User: A tryptophan on a helix stands out at this site. The target is a polymerase nucleotidyl transferase domain-containing protein from unclassified Acidobacteriota.

Target: MGRSPAAVRLPVVVQTTLDAFVAGVRERFGPRVAEIRLFGSYARAEATEDSDVDCLVLLDRVDQDDDRAVTNLAADLTWQIAGVVVSPMTMSVAEFEAWKALERRTPLEIEREGIPL

Starting nanobody: QVQLVESVGGLVQPGDSLRLSCAASGPPLKIKASAWFRQVPGKEREFVSHILHSGRTNYADSVEGRFTISRDSAKRTVYLQMNTLAPEDTAAYYCAAKVLVPNDDGGFKLEQSWGQGTLVTVSS

Predicted starting complex, target first:
């Protein structure tokens, strides 16, 4: 279970960028979207001006075209909006669950600290 | 402050290769990301490729597999290797960078700089 969205304040430019990213992902994938989650330093309220905006996108399945669509959206937003670098990670739900089962640091941090979008 | 200067483009034949470079001059500020864009007259500027400080790269679908972005951090220069050029690749090519710039109060902000552009023409 992630952190409550109300627990983290984001700079306006970051929130605007996240809103556009979420909207773009949901428009492209529709019901295939299982979850979109903010993680990393912004989710921990530890972000600096050097921080990327780290986003997890969970889909029902992920092929190379799906991953490219997400990274292209993130790249478009990164270069449209000064002051932001968007860094997406796209996985299927099954891949993410398998990753968590290996007890690696990153997926456990995402589960513990990530903020649903 | 940081200025970006693209190499001279050129006129090439279909199937040729061309390498563009983009050098950063001015204060030695940290570059968080570098990119190439292109623009055909009358159309909107189009993303081609970027490379993040981490080394992660991304490419537009139309150039994937043919173009390669790379970086020489010591020279503060980013490159675009363009292989298998086609008439559809004809455009003005622009480099861009996200630069970490100091504030008056001792903090930093992320700014975006653009080059002046260079013309690449692939004969039809």
């Amino acid at each position: 279970m992630g952190r409550s969205p109300a627990a983290v304040r984001l700079p306006v430019v970051v929130q605007t960028t996240l809103d556009a990213f979420v909207a773009g992902v949901r428009e492209r994938f529709g019901p295939r979207v299982a979850e979109i989650r903010l993680f990393g330093s912004y989710a921990r309220a530890e972000a600096t001006e050097d921080s990327d905006v780290d986003c997890l996108v969970l889909l029902d399945r992920v092929d190379q075209d799906d991953d490219r669509a997400v990274t292209n959206l993130a790249a478009d937003l990164t270069w449209q909006i000064a002051g932001v670098v968007v860094s997406p990670m796209t996985m299927s739900v099954a891949e993410f669950e398998a990753w968590k089962a290996l007890e690696r640091r990153t997926p456990l941090e995402i589960e513990r600290e990530g903020i649903p979008l | 402050q940081v200025q970006l200067v693209e190499s001279v483009g050129g006129l090439v034949q279909p199937g040729d290769s061309l390498r563009l470079s983009c050098a950063a001059s001015g204060p030695p500020l940290k570059i968080k990301a570098s990119a190439w864009f292109r623009q055909v007259p009358g159309k909107e500027r189009e993303f081609v490729s970027h490379i993040l400080h981490s080394g992660r790269t991304n490419y537009a679908d139309s150039v994937e597999g043919r173009f390669t972005i790379s970086r020489d951090s010591a020279k503060r220069t980013v490159y675009l290797q363009m292989n298998t050029l086609a008439p559809e690749d004809t455009a003005a090519y622009y480099c861009a960078a996200k630069v970490l710039v100091p504030n008056d109060d001792g903090g930093f902000k992320l700014e975006q700089s653009w080059g002046q552009g260079t013309l690449v023409t692939v004969s039809s």

How do they meet?

Model: Numbering each chain sequentially, that tryptophan is the target's W79, surrounded by the binder's A33, A35, F37, F47, H50, A96, K98 and Q112. All structures and binding outcomes here are computed predictions, not measurements.

User: I'm tempted to drop A97S with K98F in CDR3. Would I miss a better binder?

Model: No, predicted binding falls sharply. K98 hydrogen-bonds to the target backbone at T78, I81 and V84, while A97 only grazes W79. Phenylalanine cannot make those bonds, a possible cause, but the variant has no reliable pose to inspect.

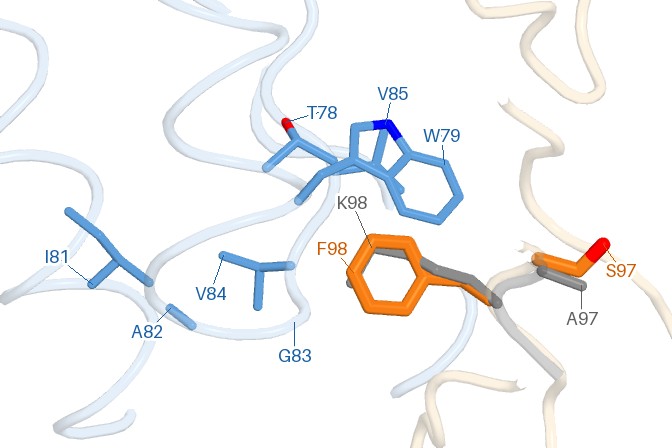
K98F and A97S near target T78, W79 and V84, with old side chains gray, new ones orange and target residues blue. Throughout, dashed lines are the polar contacts of just the one model drawn; a bond that most other predictions lack is treated as absent in the text.

User: Would A33W with A35I in CDR1 tighten or loosen the grip?

Model: Loosen it greatly, by prediction. Both alanines lie against the target's W79. No dependable pose emerges, but larger side chains plausibly fill the space that ring needs.

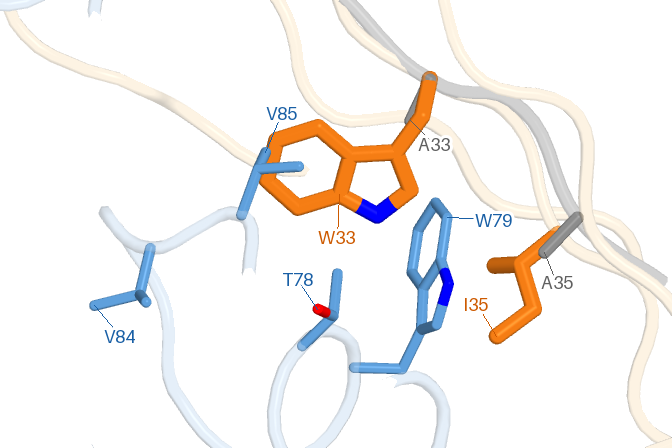
A33W and A35I, laid onto the earlier design's pose, near target W79.

User: True or false: K30T in CDR1 with Q112R in CDR3 would favor binding.

Model: False; predicted binding weakens. Threonine gives up K30's salt bridge to the target's D50, which may explain it, since R112 keeps glutamine's contacts with W79. The binder's F47 and L100 also lose contacts.

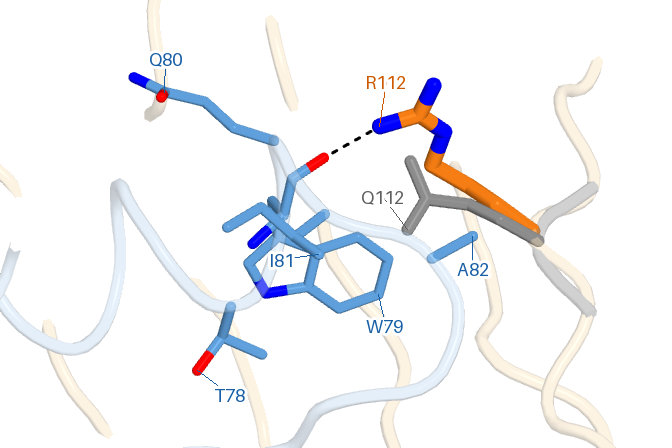
Q112R beside target W79.

User: Which direction does affinity move with N58A in CDR2?

Model: Upward in the model, making this design the running best. Alanine surrenders hydrogen bonds to the target's T71 and N72, yet the binder's R56 gains one to P88's backbone, and K30 settles against D50. A smaller side chain may let the binder seat better.

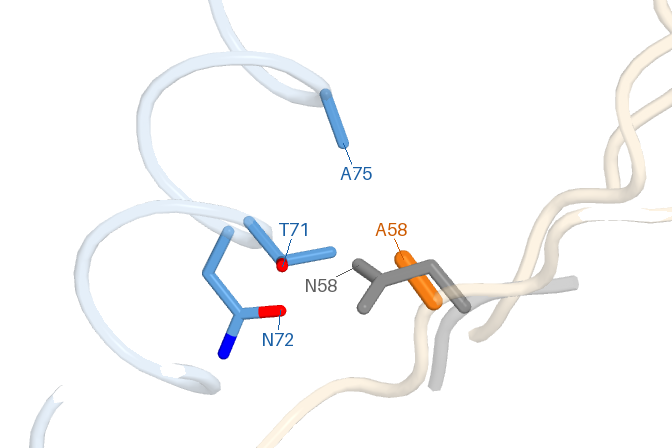
N58A facing target T71, N72 and A75.

User: How does K98V with L110S in CDR3 change affinity?

Model: It is predicted to drop steeply. Valine touches the target's W79 but cannot make lysine's backbone hydrogen bonds, and serine keeps G83 while losing V84. The binder's K32 also loses its salt bridges to D50 and D52, so the disruption seems to spread.

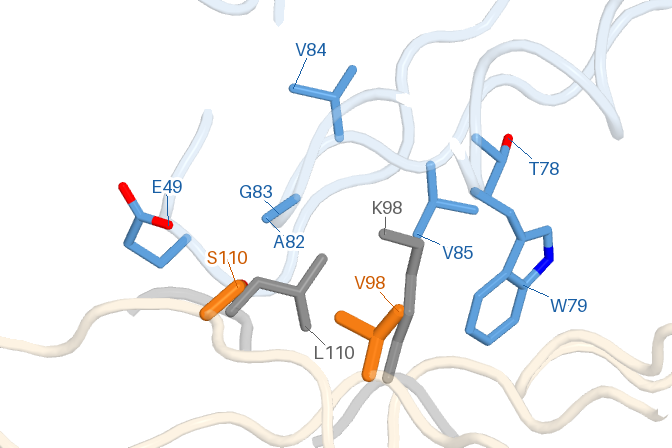
K98V and L110S near target W79, G83 and V84.

User: I'm considering ordering K109V, also in CDR3. Is it better or worse than the running best?

Model: Neither; predicted binding is about the same. Neither side chain makes lasting contact with the target, and K109 stays.

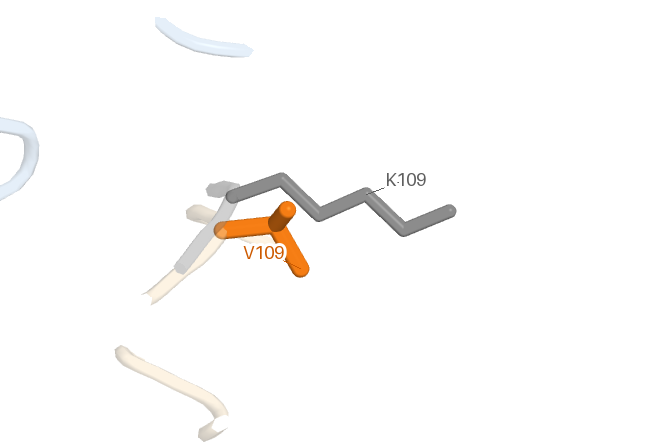
K109V, with no target residue close enough to draw.

User: Would skipping R56Q in CDR2 with F108Y in CDR3 mean missing a better binder?

Model: Yes, predicted binding improves, and both edits join the running best. Glutamine keeps the hydrogen bond to the target's P88 backbone but loses the one to S87. Tyrosine lies against E49 as phenylalanine did, and the binder's A58 closes on T71. Neither edit can take the credit alone.

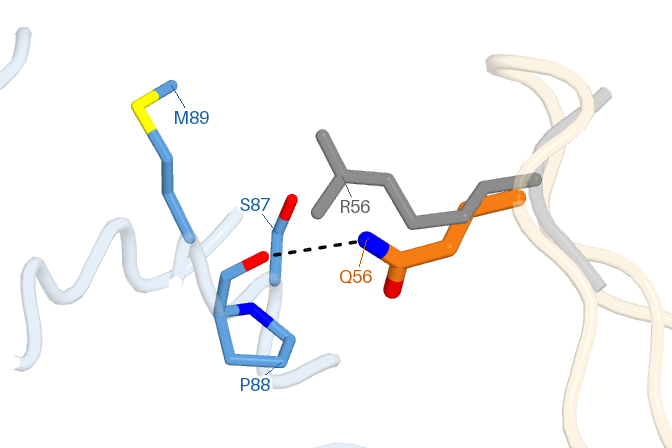
R56Q beside target S87 and P88.

User: Does Q56D with Q112R tighten or loosen the grip?

Model: It loosens considerably in the model. Aspartate is shorter than glutamine and cannot donate the hydrogen bond to the target's P88 backbone. R112 gains a bond to W79's backbone, yet both designs containing it fare worse, so it may share the blame.

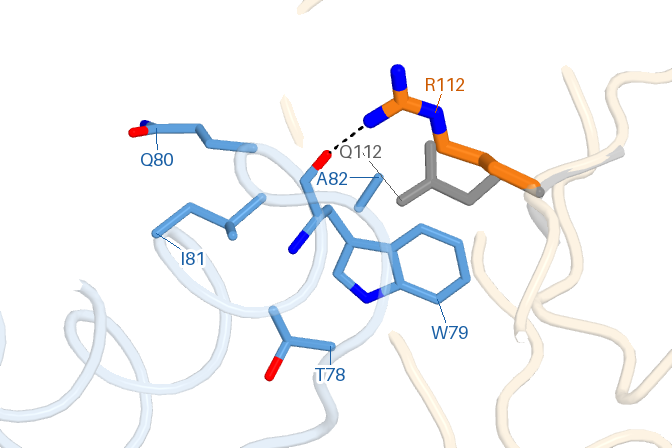
Q112R near target W79 and A82.

User: True or false: K32I in CDR1 would favor binding.

Model: False; it is predicted to disfavor binding. Isoleucine still touches the target's D50 and V85, but loses the salt bridges to D50 and D52 and the hydrogen bond to D50's backbone. This single edit suggests the acidic loop needs lysine's charged tip.

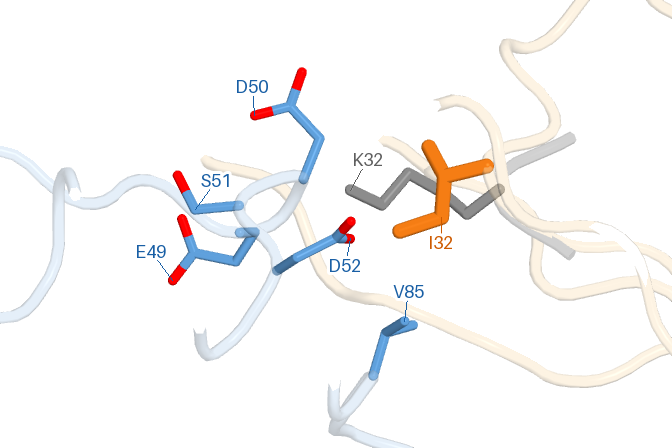
K32I near target D50, D52 and V85.

User: Which way does affinity move with L100F and L110D in CDR3?

Model: Far downward, by prediction. Phenylalanine retains leucine's contacts with the target's E49 and D50. Aspartate hydrogen-bonds to G83's backbone but leaves V84, and the binder's K32 again loses its salt bridges. A negative charge probably suits neither the nonpolar patch nor its acidic neighbors, though F100 could contribute.

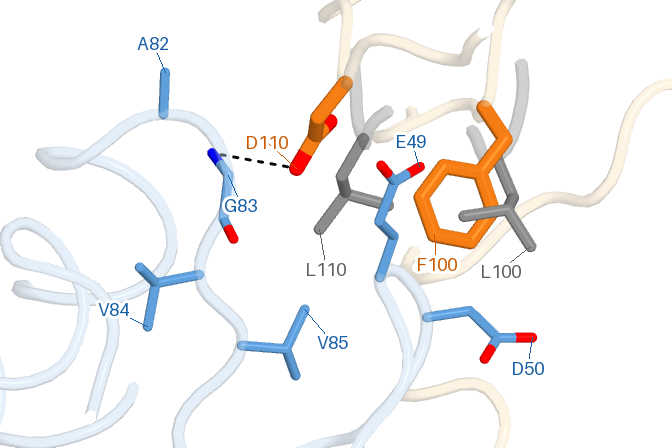
L110D and L100F near target E49, D50, G83 and V84.

User: What does S34M in CDR1 do to affinity?

Model: It leaves predicted affinity about unchanged. Serine and methionine both merely skim the target's W79, and the running best stands.

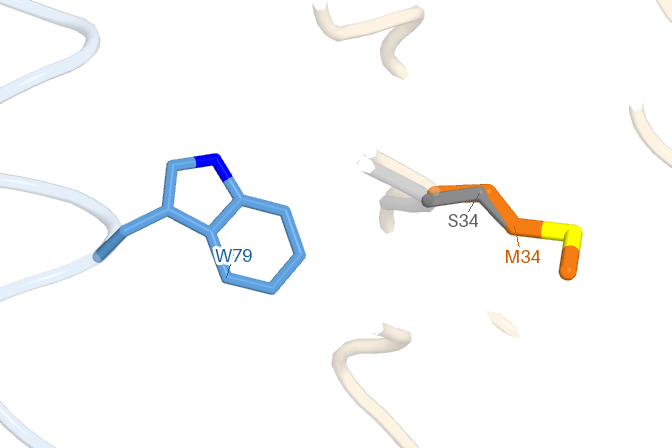
S34M near target W79.

User: If I order K30I with K98I, should I expect better or worse binding?

Model: Worse, according to the model. I30 loses the salt bridge to the target's D50. I98 touches W79 and V85 but makes none of lysine's backbone hydrogen bonds. Nonpolar contact apparently cannot replace these polar links.

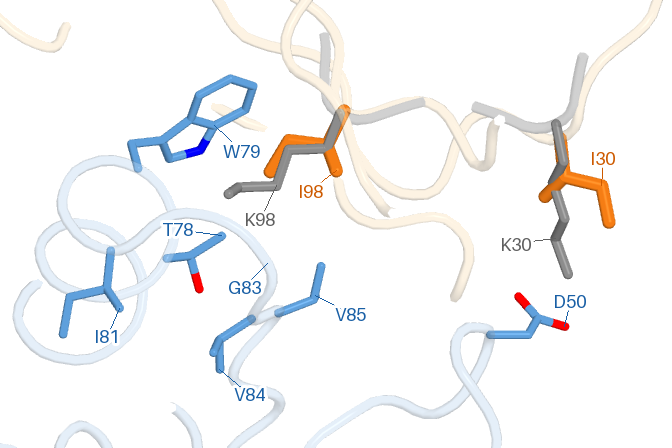
K98I and K30I near target D50, W79 and V85.

User: I'm tempted to drop P28I with S34M in CDR1. Would I miss a better binder?

Model: Yes, predicted binding improves, and this becomes the running best. Position 28 has no lasting target contact before or after, and M34 only brushes W79, so contacts don't explain it. Since S34M alone changes little, P28I or the combination seems responsible, perhaps by reshaping the loop.

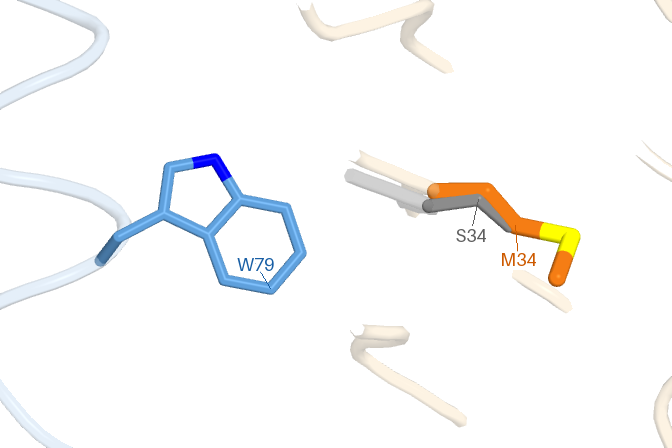
S34M alongside target W79.

User: Would L100F with Y108V tighten or loosen the grip?

Model: Loosen it greatly, in the model. F100 still meets the target's E49 and D50, but valine hardly reaches E49, where tyrosine rested. The binder's K98 also loses its bond to V84's backbone. Losing the ring may hurt, though both designs with L100F fare badly.

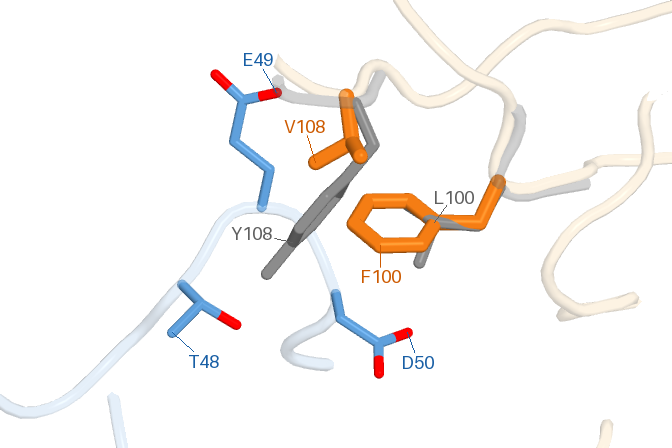
L100F and Y108V beside target E49 and D50.

User: True or false: Y108F with L110V would favor binding.

Model: False; predicted binding declines. Phenylalanine makes only faint contact with the target's E49, and valine keeps G83 but falls short of V84. Either loss could matter.

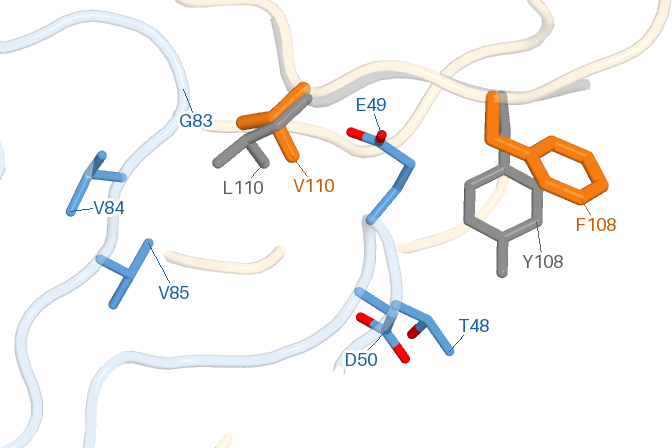
L110V and Y108F near target E49, G83 and V84.

User: Where does affinity go with T57R in CDR2?

Model: Nowhere much, by prediction. Arginine, like threonine, has only glancing contact with the target's T71, so T57 stays.

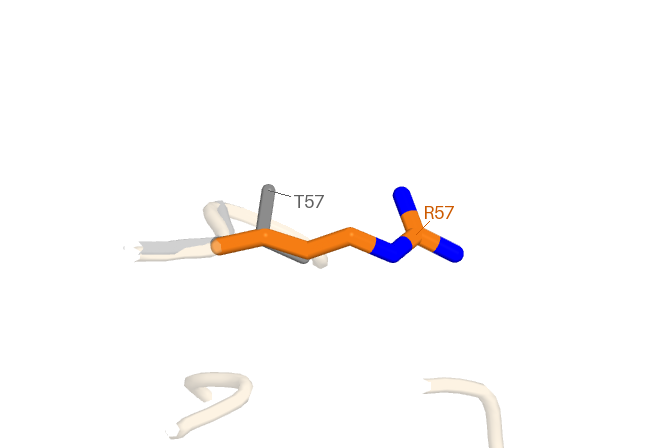
T57R, with no target residue near enough to show.

User: How does L110F change affinity?

Model: It lowers predicted affinity. Phenylalanine keeps leucine's contacts with the target's G83 and V84 and adds V85, so lost contact is not the explanation. The rigid ring may simply fit less well.

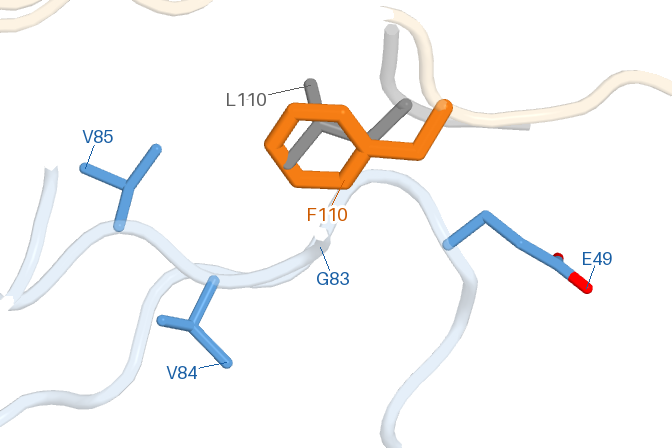
L110F near target G83, V84 and V85.

User: Which design comes out best, and what does this target want?

Model: The design carrying P28I, S34M, R56Q, N58A and F108Y has a confidently modeled interface and is predicted to bind far better than the start.

Its sequence: QVQLVESVGGLVQPGDSLRLSCAASGPILKIKAMAWFRQVPGKEREFVSHILHSGQTAYADSVEGRFTISRDSAKRTVYLQMNTLAPEDTAAYYCAAKVLVPNDDGGYKLEQSWGQGTLVTVSS

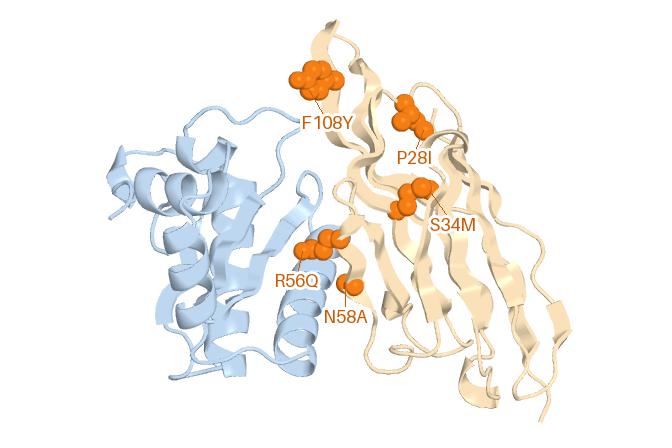
The final complex, target pale blue and binder pale orange, with side chains changed from the start as orange spheres.

The predictions favor keeping room for the target's W79, with small A33 and A35 beside the binder's F37, F47 and H50. They favor lysines at binder positions 30 and 32 for the acidic D50 and D52 loop, and at 98 for the backbone of T78, I81 and V84. Leucine suits binder position 110, against G83 and V84, better than the smaller, polar or aromatic replacements tried, though only L110F appears alone.

In CDR2, the predictions favor a small residue at 58 and a hydrogen-bond donor at 56 that reaches the target's P88. In CDR3, L100 and Y108 cover the target's E49, with Q112 beside W79, although that evidence comes from paired edits. The changes to avoid are crowding the tryptophan, replacing the interface lysines with uncharged residues and, more tentatively, putting aspartate at binder position 56 or 110.